Researcher: The starting design is a 66-residue minibinder against a bacterial bacteriocin-protection protein.

The target sequence is: MKTLHVETRRLWRDWLGEHHATDDEIWLIFFKTHTEERSVDYGEAVEEALCFGWIDSLIKRIDADRYARKFTPRRAGSVWSETNKKRAEQAIAAGLMTGSGLIFVSEAKASGEWDQQRQRPSMSTDTLPQELQEALAAQPEAAEMFHALAPTYQKQYILWIATAKRPETRTRRTAEAVEKLKRGERLGLK

The starting binder is: MTEEELEQIEDTAEILKEEDGIDVSVEELIELKEKSEKTGMPPEDVVKILSQPGGKEYIMERLKNV

Predicted starting complex, target first:
């Protein structure tokens, strides 16, 4: 288990600059809050890792005072959270993003993953899950209510139905969505 | 699942609760990791997402019916 403890964002970035292209992992050591010992801030550590095409993945307890988070190069298919998309955009704007990190951002944008969970509807009916599209076609009142929603709320329904893998779950969620739309109710975060 | 994998999951649950204030059980973590594989999400993304603001609510809902 290769470990590193650094007190600052700059020291972590220095390590990444030297090692990101040749190393395949590092366990970054954090002192627990009760110790009052200094460690790089986790959020800052993630931001710097993104700049070099690295991500965090695993947590391991070291002892009563310390734990570690594993950082590795980003793997194909790794999900981009909304928080990390924002971090990557901020790093680009601040001039901190490197070519190694930018490759993964560019790939996610080209594949459509970058827009996958917060994507505004394209204004095409072909972007709706098939079950929802069919249900709205059968229920004009629900369709009118759905299309009157701001894109953010439309996306909540779309995502909720599209993430169900089994047809029976997609059917059930679609039916619930139609009933909520007819009542003027919002789905909430699902 | 190996003993090392289980110990690491137990450590994850402990640290998330103590340091990040995120209350997730060992059983929930195991379930989330298994479900993430079924959707094509790498299991390591579970911990990454859980460590972010609102991450538990997001991932629990995303994988609810997997």
């Amino acid at each position: 288990m290769k470990t590193l403890h650094v007190e600052t964002r700059r020291l972590w970035r220095d390590w990444l600059g030297e090692h990101h292209a040749t190393d395949d992992e590092i366990w970054l050591i954090f002192f627990k809050t009760h110790t009052e010992e200094r460690s790089v801030d986790y959020g800052e550590a993630v931001e710097e890792a993104l700049c070099f095409g690295w991500i965090d993945s695993l947590i391991k307890r070291i002892d009563a005072d310390r734990y570690a988070r594993k950082f590795t190069p980003r793997r194909a298919g790794s999900v981009w959270s909304e928080t990390n998309k924002k971090r990557a955009e901020q790093a680009i704007a601040a001039g901190l993003m490197t070519g190694s990190g930018l490759i993964f951002v560019s790939e996610a944008k080209a594949s459509g993953e970058w827009d996958q969970q917060r994507q505004r509807p394209s204004m095409s009916t072909d972007t709706l899950p098939q079950e929802l599209q069919e249900a709205l076609a059968a229920q004009p009142e629900a369709a009118e209510m759905f299309h009157a929603l701001a894109p953010t709320y439309q996306k909540q329904y779309i995502l909720w139905i599209a993430t169900a893998k089994r047809p029976e779950t997609r059917t059930r969620r679609t039916a619930e969505a139609v009933e909520k739309l007819k009542r003027g109710e919002r789905l909430g975060l699902k | 699942m190996t003993e090392e994998e289980l110990e690491q999951i137990e450590d994850t649950a402990e640290i998330l609760k103590e340091e990040d204030g995120i209350d997730v059980s060992v059983e929930e973590l195991i379930e989330l990791k298994e479900k993430s594989e079924k959707t094509g999400m790498p299991p390591e993304d579970v911990v990454k997402i859980l460590s972010q603001p609102g991450g538990k609510e997001y991932i629990m809902e995303r994988l609810k019916n997997v």

How does it sit on the target?

Modeller: Every structure and outcome here is computed, and none comes from a measurement. Binder helix 1 lies against the target's strands, with Ile15 and Leu16 on target Ile59, and Glu19 against target Lys32, Thr33 and Tyr67. From helix 3, Val47 rests on target Ser57 and Ile59, while Asp45 and Lys48 hydrogen-bond to the target loop at Ser78 and Val79. This design is our first reference.

Researcher: The first round is Glu61His, in helix 4, where the glutamate has no lasting contact with the target. What happens?

Modeller: The variant is predicted to bind worse. It has no reliable pose, so contacts cannot explain the loss.

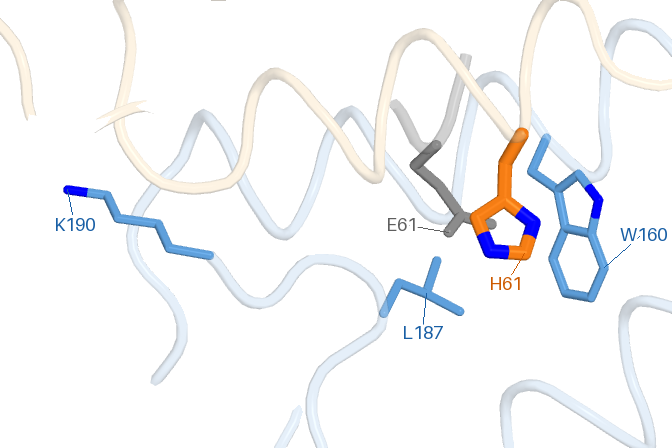
Glu61His, with the old side chain gray, the new one orange, and target Trp160, Leu187 and Lys190 blue. Dashes in these pictures mark polar contacts in a single prediction; the text goes by what most predictions agree on, which may be fewer bonds.

Researcher: What about Val47Tyr, replacing the helix 3 valine on target Ser57 and Ile59?

Modeller: Predicted binding is worse, and the binder's placement is uncertain. A tyrosine ring may be too bulky where helix meets strand. Valine stays.

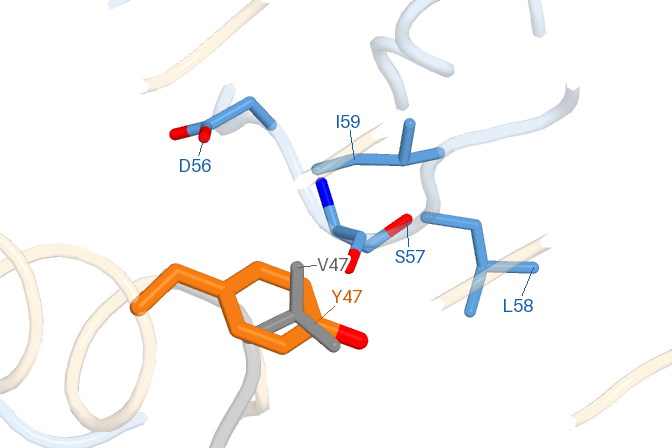
Val47Tyr laid onto the reference pose, by target Ser57 and Ile59.

Researcher: Asp20Phe changes a helix 1 aspartate that forms a salt bridge with target Arg69. How does it fare?

Modeller: It is predicted to bind better and becomes the reference. Phe20 settles against target Tyr42 and Tyr67. The binder shifts, losing two polar links from helix 1 to target Arg61, so burying a ring between the tyrosines seems to outweigh those links and the old salt bridge.

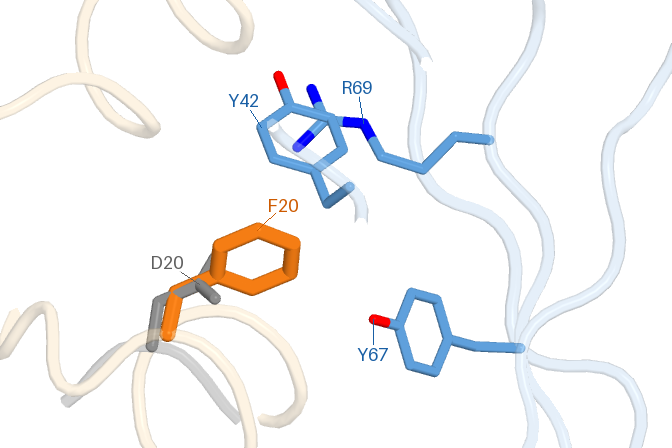
Asp20Phe with target Tyr42, Tyr67 and Arg69.

Researcher: And Phe20Val, exchanging that ring on the two tyrosines for a branched side chain?

Modeller: That is predicted to bind worse, so Phe20 stays. The pose moves and Val20 only grazes target Arg69. Valine is hydrophobic too, but probably too short to reach the tyrosines.

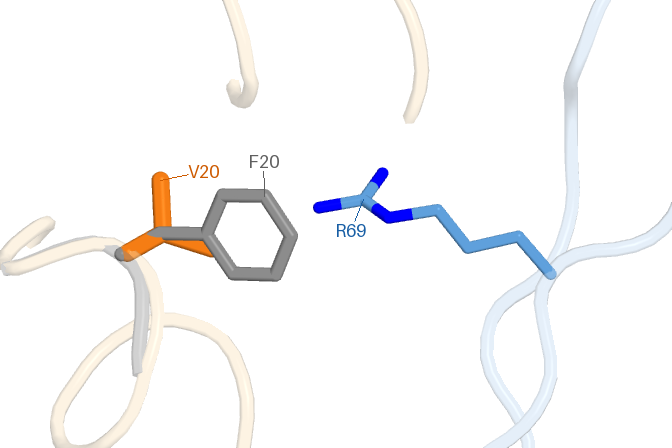
Phe20Val by target Arg69, with the old binder laid onto the new pose.

Researcher: Next, Glu19Thr comes with Lys48Tyr. Binder Glu19 contacts target Lys32, Thr33 and Tyr67, while Lys48 bonds to target Ser78 and Val79, near the like charge of Arg74.

Modeller: Together they are predicted to bind worse, and neither is kept. Thr19 retains only target Tyr67. Tyr48 lies against target Ile55, Asp56 and Asn84, hydrogen-bonding to Arg74 and Asn84. Losing the bonds to target Thr33 could be the cost, but the pose shifts and neither mutation is isolated.

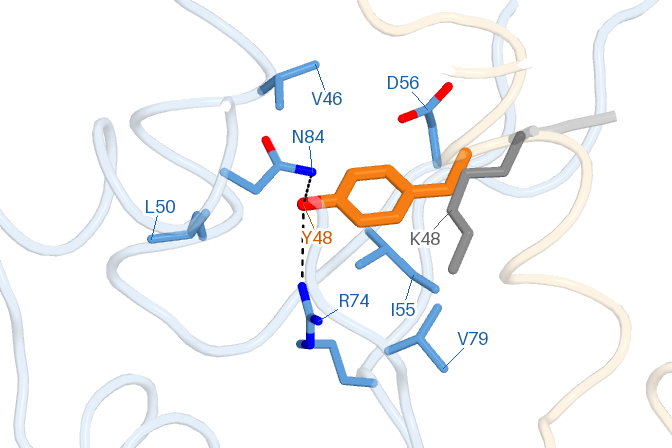
Lys48Tyr with target Ile55, Asp56, Arg74 and Asn84.

Researcher: What of Ile15Phe with Arg62Ile? Binder Ile15 now touches target Ile59, Arg61 and Tyr67, and Arg62, in helix 4, just brushes target Val79.

Modeller: This pair is predicted to bind far worse and is dropped. No dependable pose emerges. Phenylalanine might crowd the target's strands, though the arginine's removal could also matter.

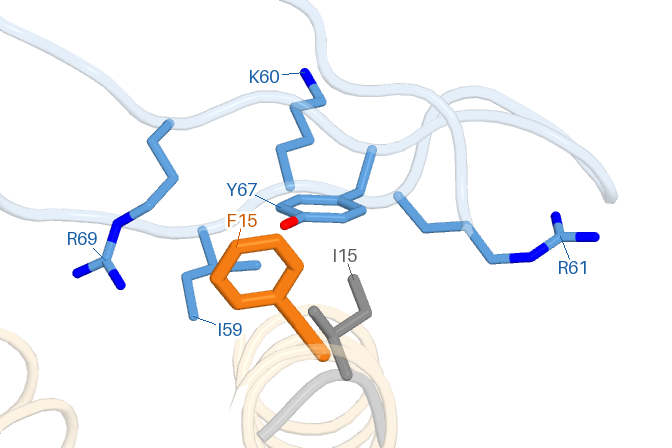
Ile15Phe laid onto the reference pose, by target Ile59, Arg61 and Tyr67.

Researcher: And Leu16Tyr, at the neighbouring helix 1 leucine that rests on target Ile59?

Modeller: Far worse binding is predicted, with no trustworthy placement. A rigid ring with a polar tip may fit this hydrophobic contact poorly. Leucine remains.

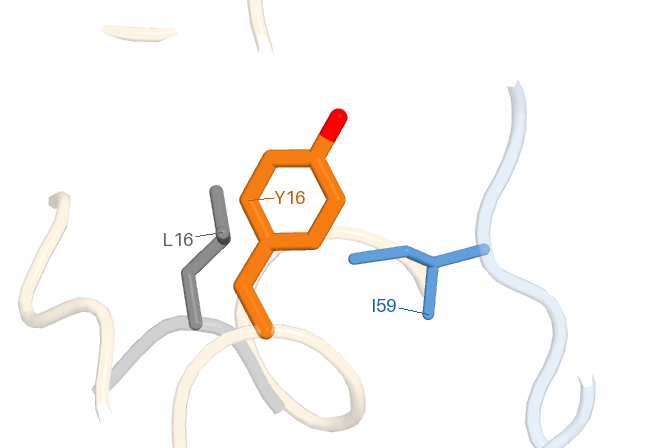
Leu16Tyr laid onto the reference pose, by target Ile59.

Researcher: Tyr58Gln alters a helix 4 residue with no consistent target partner. What follows?

Modeller: It is predicted to bind about the same, so the reference stands. Gln58 finds no partner either, although the pose shifts and binder Gln52 trades its hydrogen bond with target Ser81 for bonds to Tyr42 and Arg87.

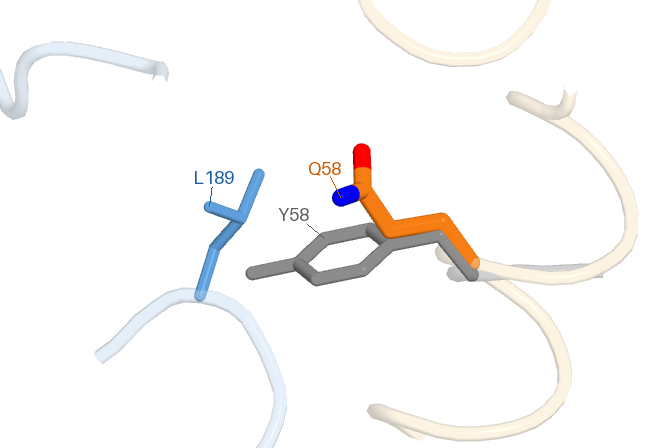
Tyr58Gln by target Leu189, with the old binder laid onto the new pose.

Researcher: What about Tyr58Glu, at that same unengaged tyrosine?

Modeller: This one is predicted to bind far better and is carried forward. Glu58 lies against target Ser81 and Glu82 and hydrogen-bonds to the Glu82 backbone, despite the nearby negative charge. Binder Met41 also regains target Val79. Since glutamine makes no difference, the likely advantage is the carboxylate, a stronger acceptor for a backbone NH.

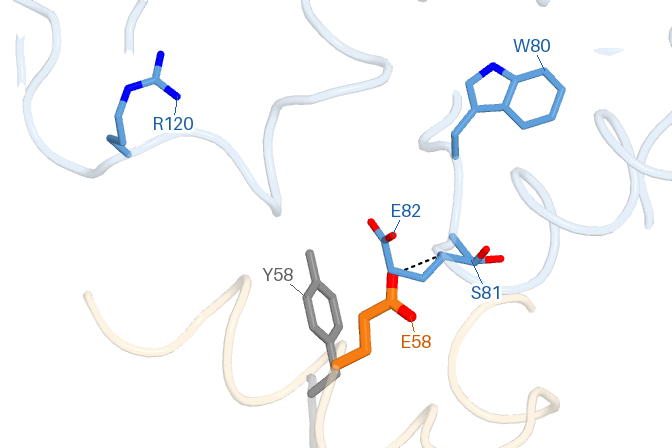
Tyr58Glu with target Trp80, Ser81, Glu82 and Arg120.

Researcher: In this reference, binder Arg62 hydrogen-bonds to the backbone of target Trp80. What does Arg62Asn do?

Modeller: It is predicted to bind worse. The binder moves and Asn62 holds no stable contact, presumably because it lacks arginine's reach. Arg62 is retained.

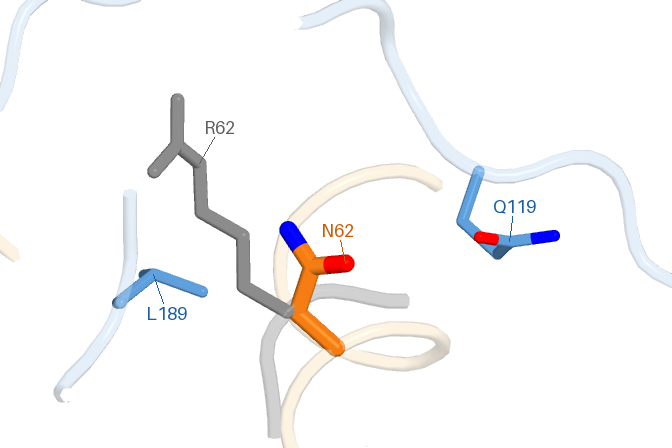
Arg62Asn by target Gln119 and Leu189, with the old binder laid onto the new pose.

Researcher: Asp45Arg reverses a charge in helix 3, where aspartate bonds to target Ser78 and the backbone of Val79. The result?

Modeller: Predicted binding is far worse, so aspartate stays. In a shifted pose, Arg45 merely skims target Ile55, Ser78 and Val79, and binder Lys48 also loses its bond to Ser78. That loop appears to need a short hydrogen-bond acceptor, whereas arginine is a long donor.

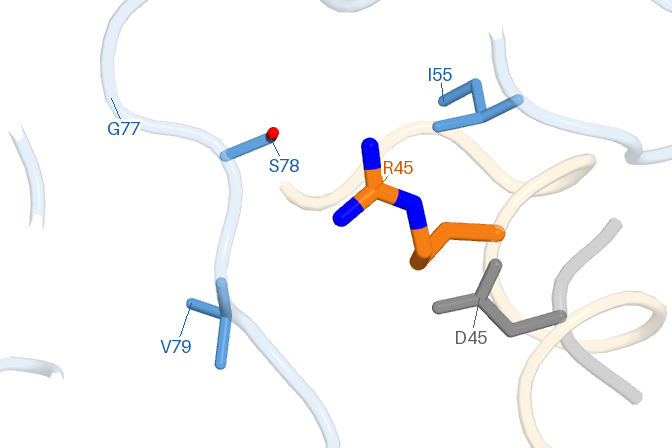
Asp45Arg with target Ile55, Ser78 and Val79.

Researcher: Now Lys48Ser with Lys64Ile. Binder Lys48 still bonds to that loop near target Arg74, and Lys64, in helix 4, has no persistent contact.

Modeller: The pair is predicted to bind better, and both enter the reference. As the pose adjusts, Ser48 fits against target Ile55 and Asp56, hydrogen-bonding to the latter, while Ile64 meets target Leu159 and Trp160. Relief of charge repulsion and added hydrophobic contact are both plausible reasons, and this round cannot separate them.

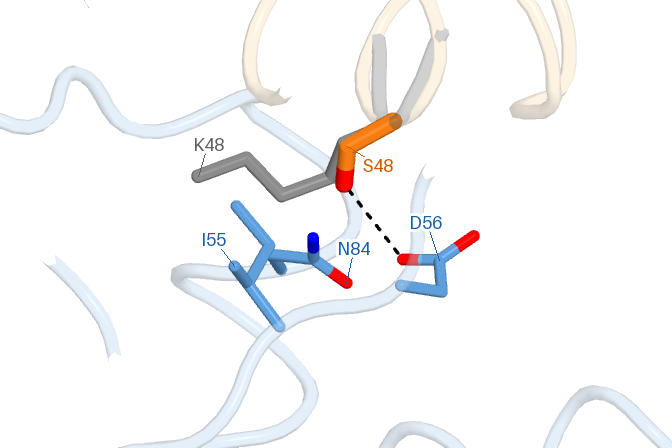
Lys48Ser by target Ile55, Asp56 and Asn84, with the old binder laid onto the new pose.

Researcher: Binder Phe20 still sits on target Tyr42 and Tyr67. How does Phe20Trp compare?

Modeller: Predicted binding is essentially unchanged, and Phe20 stays. Trp20 contacts target Tyr42 and hydrogen-bonds to Tyr67, so the site seems to accept a larger ring without rewarding it.

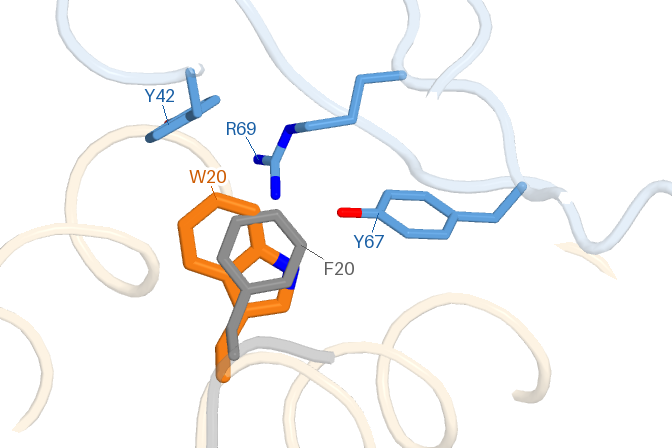
Phe20Trp with target Tyr42, Tyr67 and Arg69.

Researcher: And Phe20Tyr, adding a hydroxyl to the ring between those tyrosines?

Modeller: It too is predicted to bind about the same and is not adopted. Tyr20 keeps both contacts and adds a hydrogen bond to target Tyr67. With all three aromatics level, and aspartate and valine behind, ring packing is probably what counts.

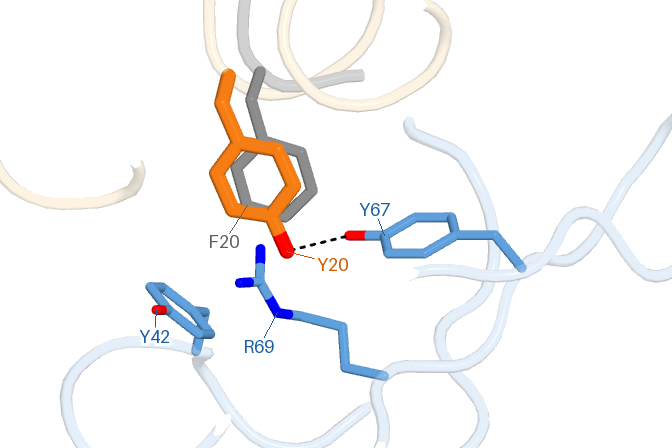
Phe20Tyr with target Tyr42, Tyr67 and Arg69.

Researcher: Pro53Arg falls in the loop between binder helices 3 and 4, where proline lightly touches target Thr83. Any effect?

Modeller: No real change in binding is predicted. Arg53 makes the same glancing contact, apparently with nothing for its charge to pair with. Proline remains.

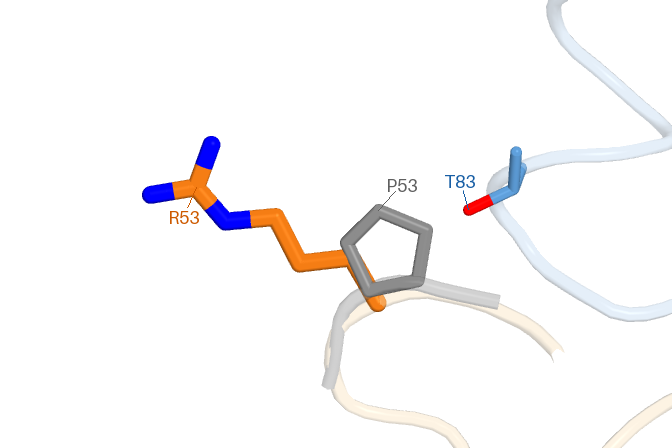
Pro53Arg with target Thr83.

Researcher: Leu16Tyr now appears on the current reference, with the leucine still against target Ile59. How does it do here?

Modeller: It is predicted to bind worse. This time Tyr16 has a modelled position on target Ile59, and binder Glu27 and Glu31 gain salt bridges to target Arg186, while binder Glu61 loses target Arg118. Those contacts do not clearly explain the drop, but losses in two backgrounds suggest that leucine fits better. It stays.

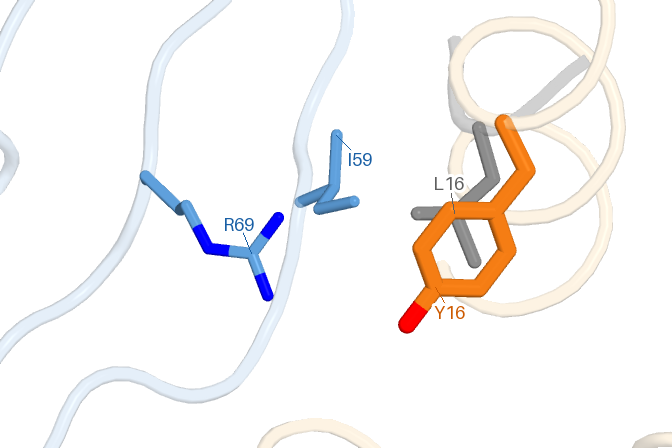
Leu16Tyr with target Ile59 and Arg69.

Researcher: What about Pro43Tyr, early in helix 3, where proline scarcely reaches target Arg75?

Modeller: Better binding is predicted, making this the reference. Tyr43 lies on target Leu58, binder Glu44 gains target Ser57 and Leu58, and binder Val47 regains target Ile59. Although binder Thr12 and Met41 lose contacts, closer packing of helix 3 along the strand probably compensates.

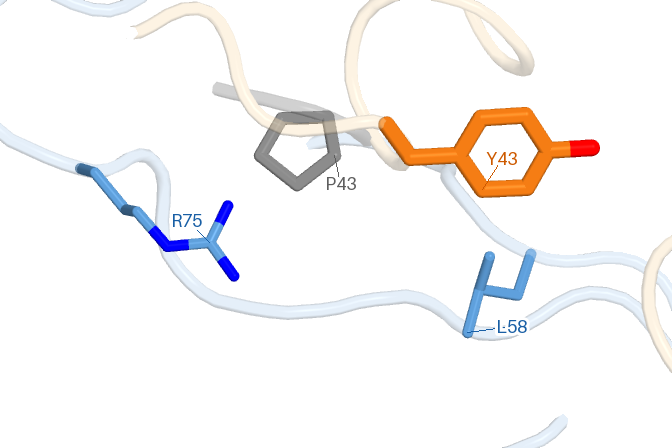
Pro43Tyr with target Leu58 and Arg75.

Researcher: And Pro53Thr, at the loop proline that grazes target Thr83?

Modeller: It is predicted to bind about as well as the reference, which stands. Thr53 hardly engages target Thr83 either. Binder Glu28 and Lys56 lose target Tyr153 and Thr152 respectively, at no evident cost.

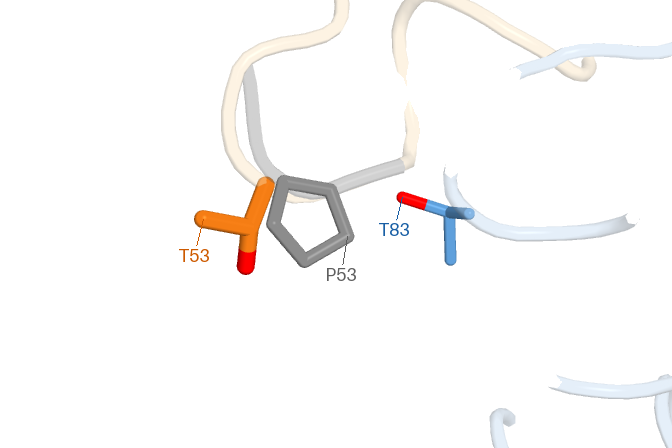
Pro53Thr with target Thr83.

Researcher: Which design is best overall?

Modeller: The one carrying Asp20Phe, Pro43Tyr, Lys48Ser, Tyr58Glu and Lys64Ile. It is predicted to bind far better than the start, with a confidently modelled interface.

Its sequence is: MTEEELEQIEDTAEILKEEFGIDVSVEELIELKEKSEKTGMPYEDVVSILSQPGGKEEIMERLINV

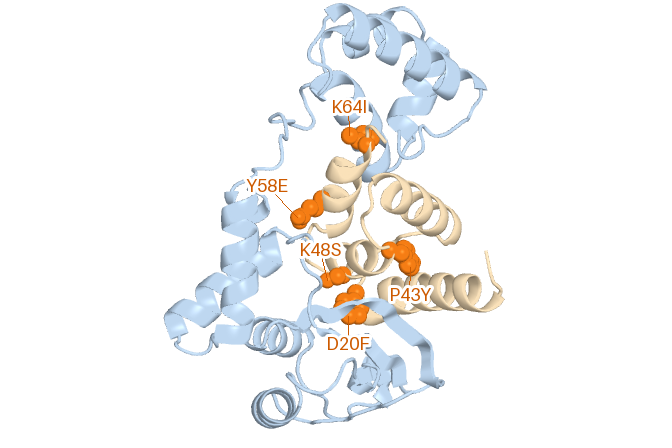
The final complex, with the target pale blue, the binder pale orange and side chains that differ from the start as orange spheres.

Researcher: So what does this target want from a binder?

Modeller: The predictions favor closely fitted packing along target Ser57 to Ile59, from aliphatic side chains at binder positions 15, 16 and 47 and a tyrosine at 43. They also favor an aromatic ring at binder position 20, against target Tyr42 and Tyr67.

Along target Ser78 to Glu82, they favor side chains able to bond to the backbone: binder Asp45, Glu58 and the long Arg62. A small polar residue at binder position 48 and a hydrophobic one at 64, facing target Trp160, are supported only as a pair, while position 53 tolerates both substitutions tried.

The changes to avoid in the binder are tyrosine at 16 or 47, a short side chain at 20 or 62, arginine at 45 and histidine at 61. Ile15 and Glu19 are also sensible to keep, though the evidence for each comes from a double mutation.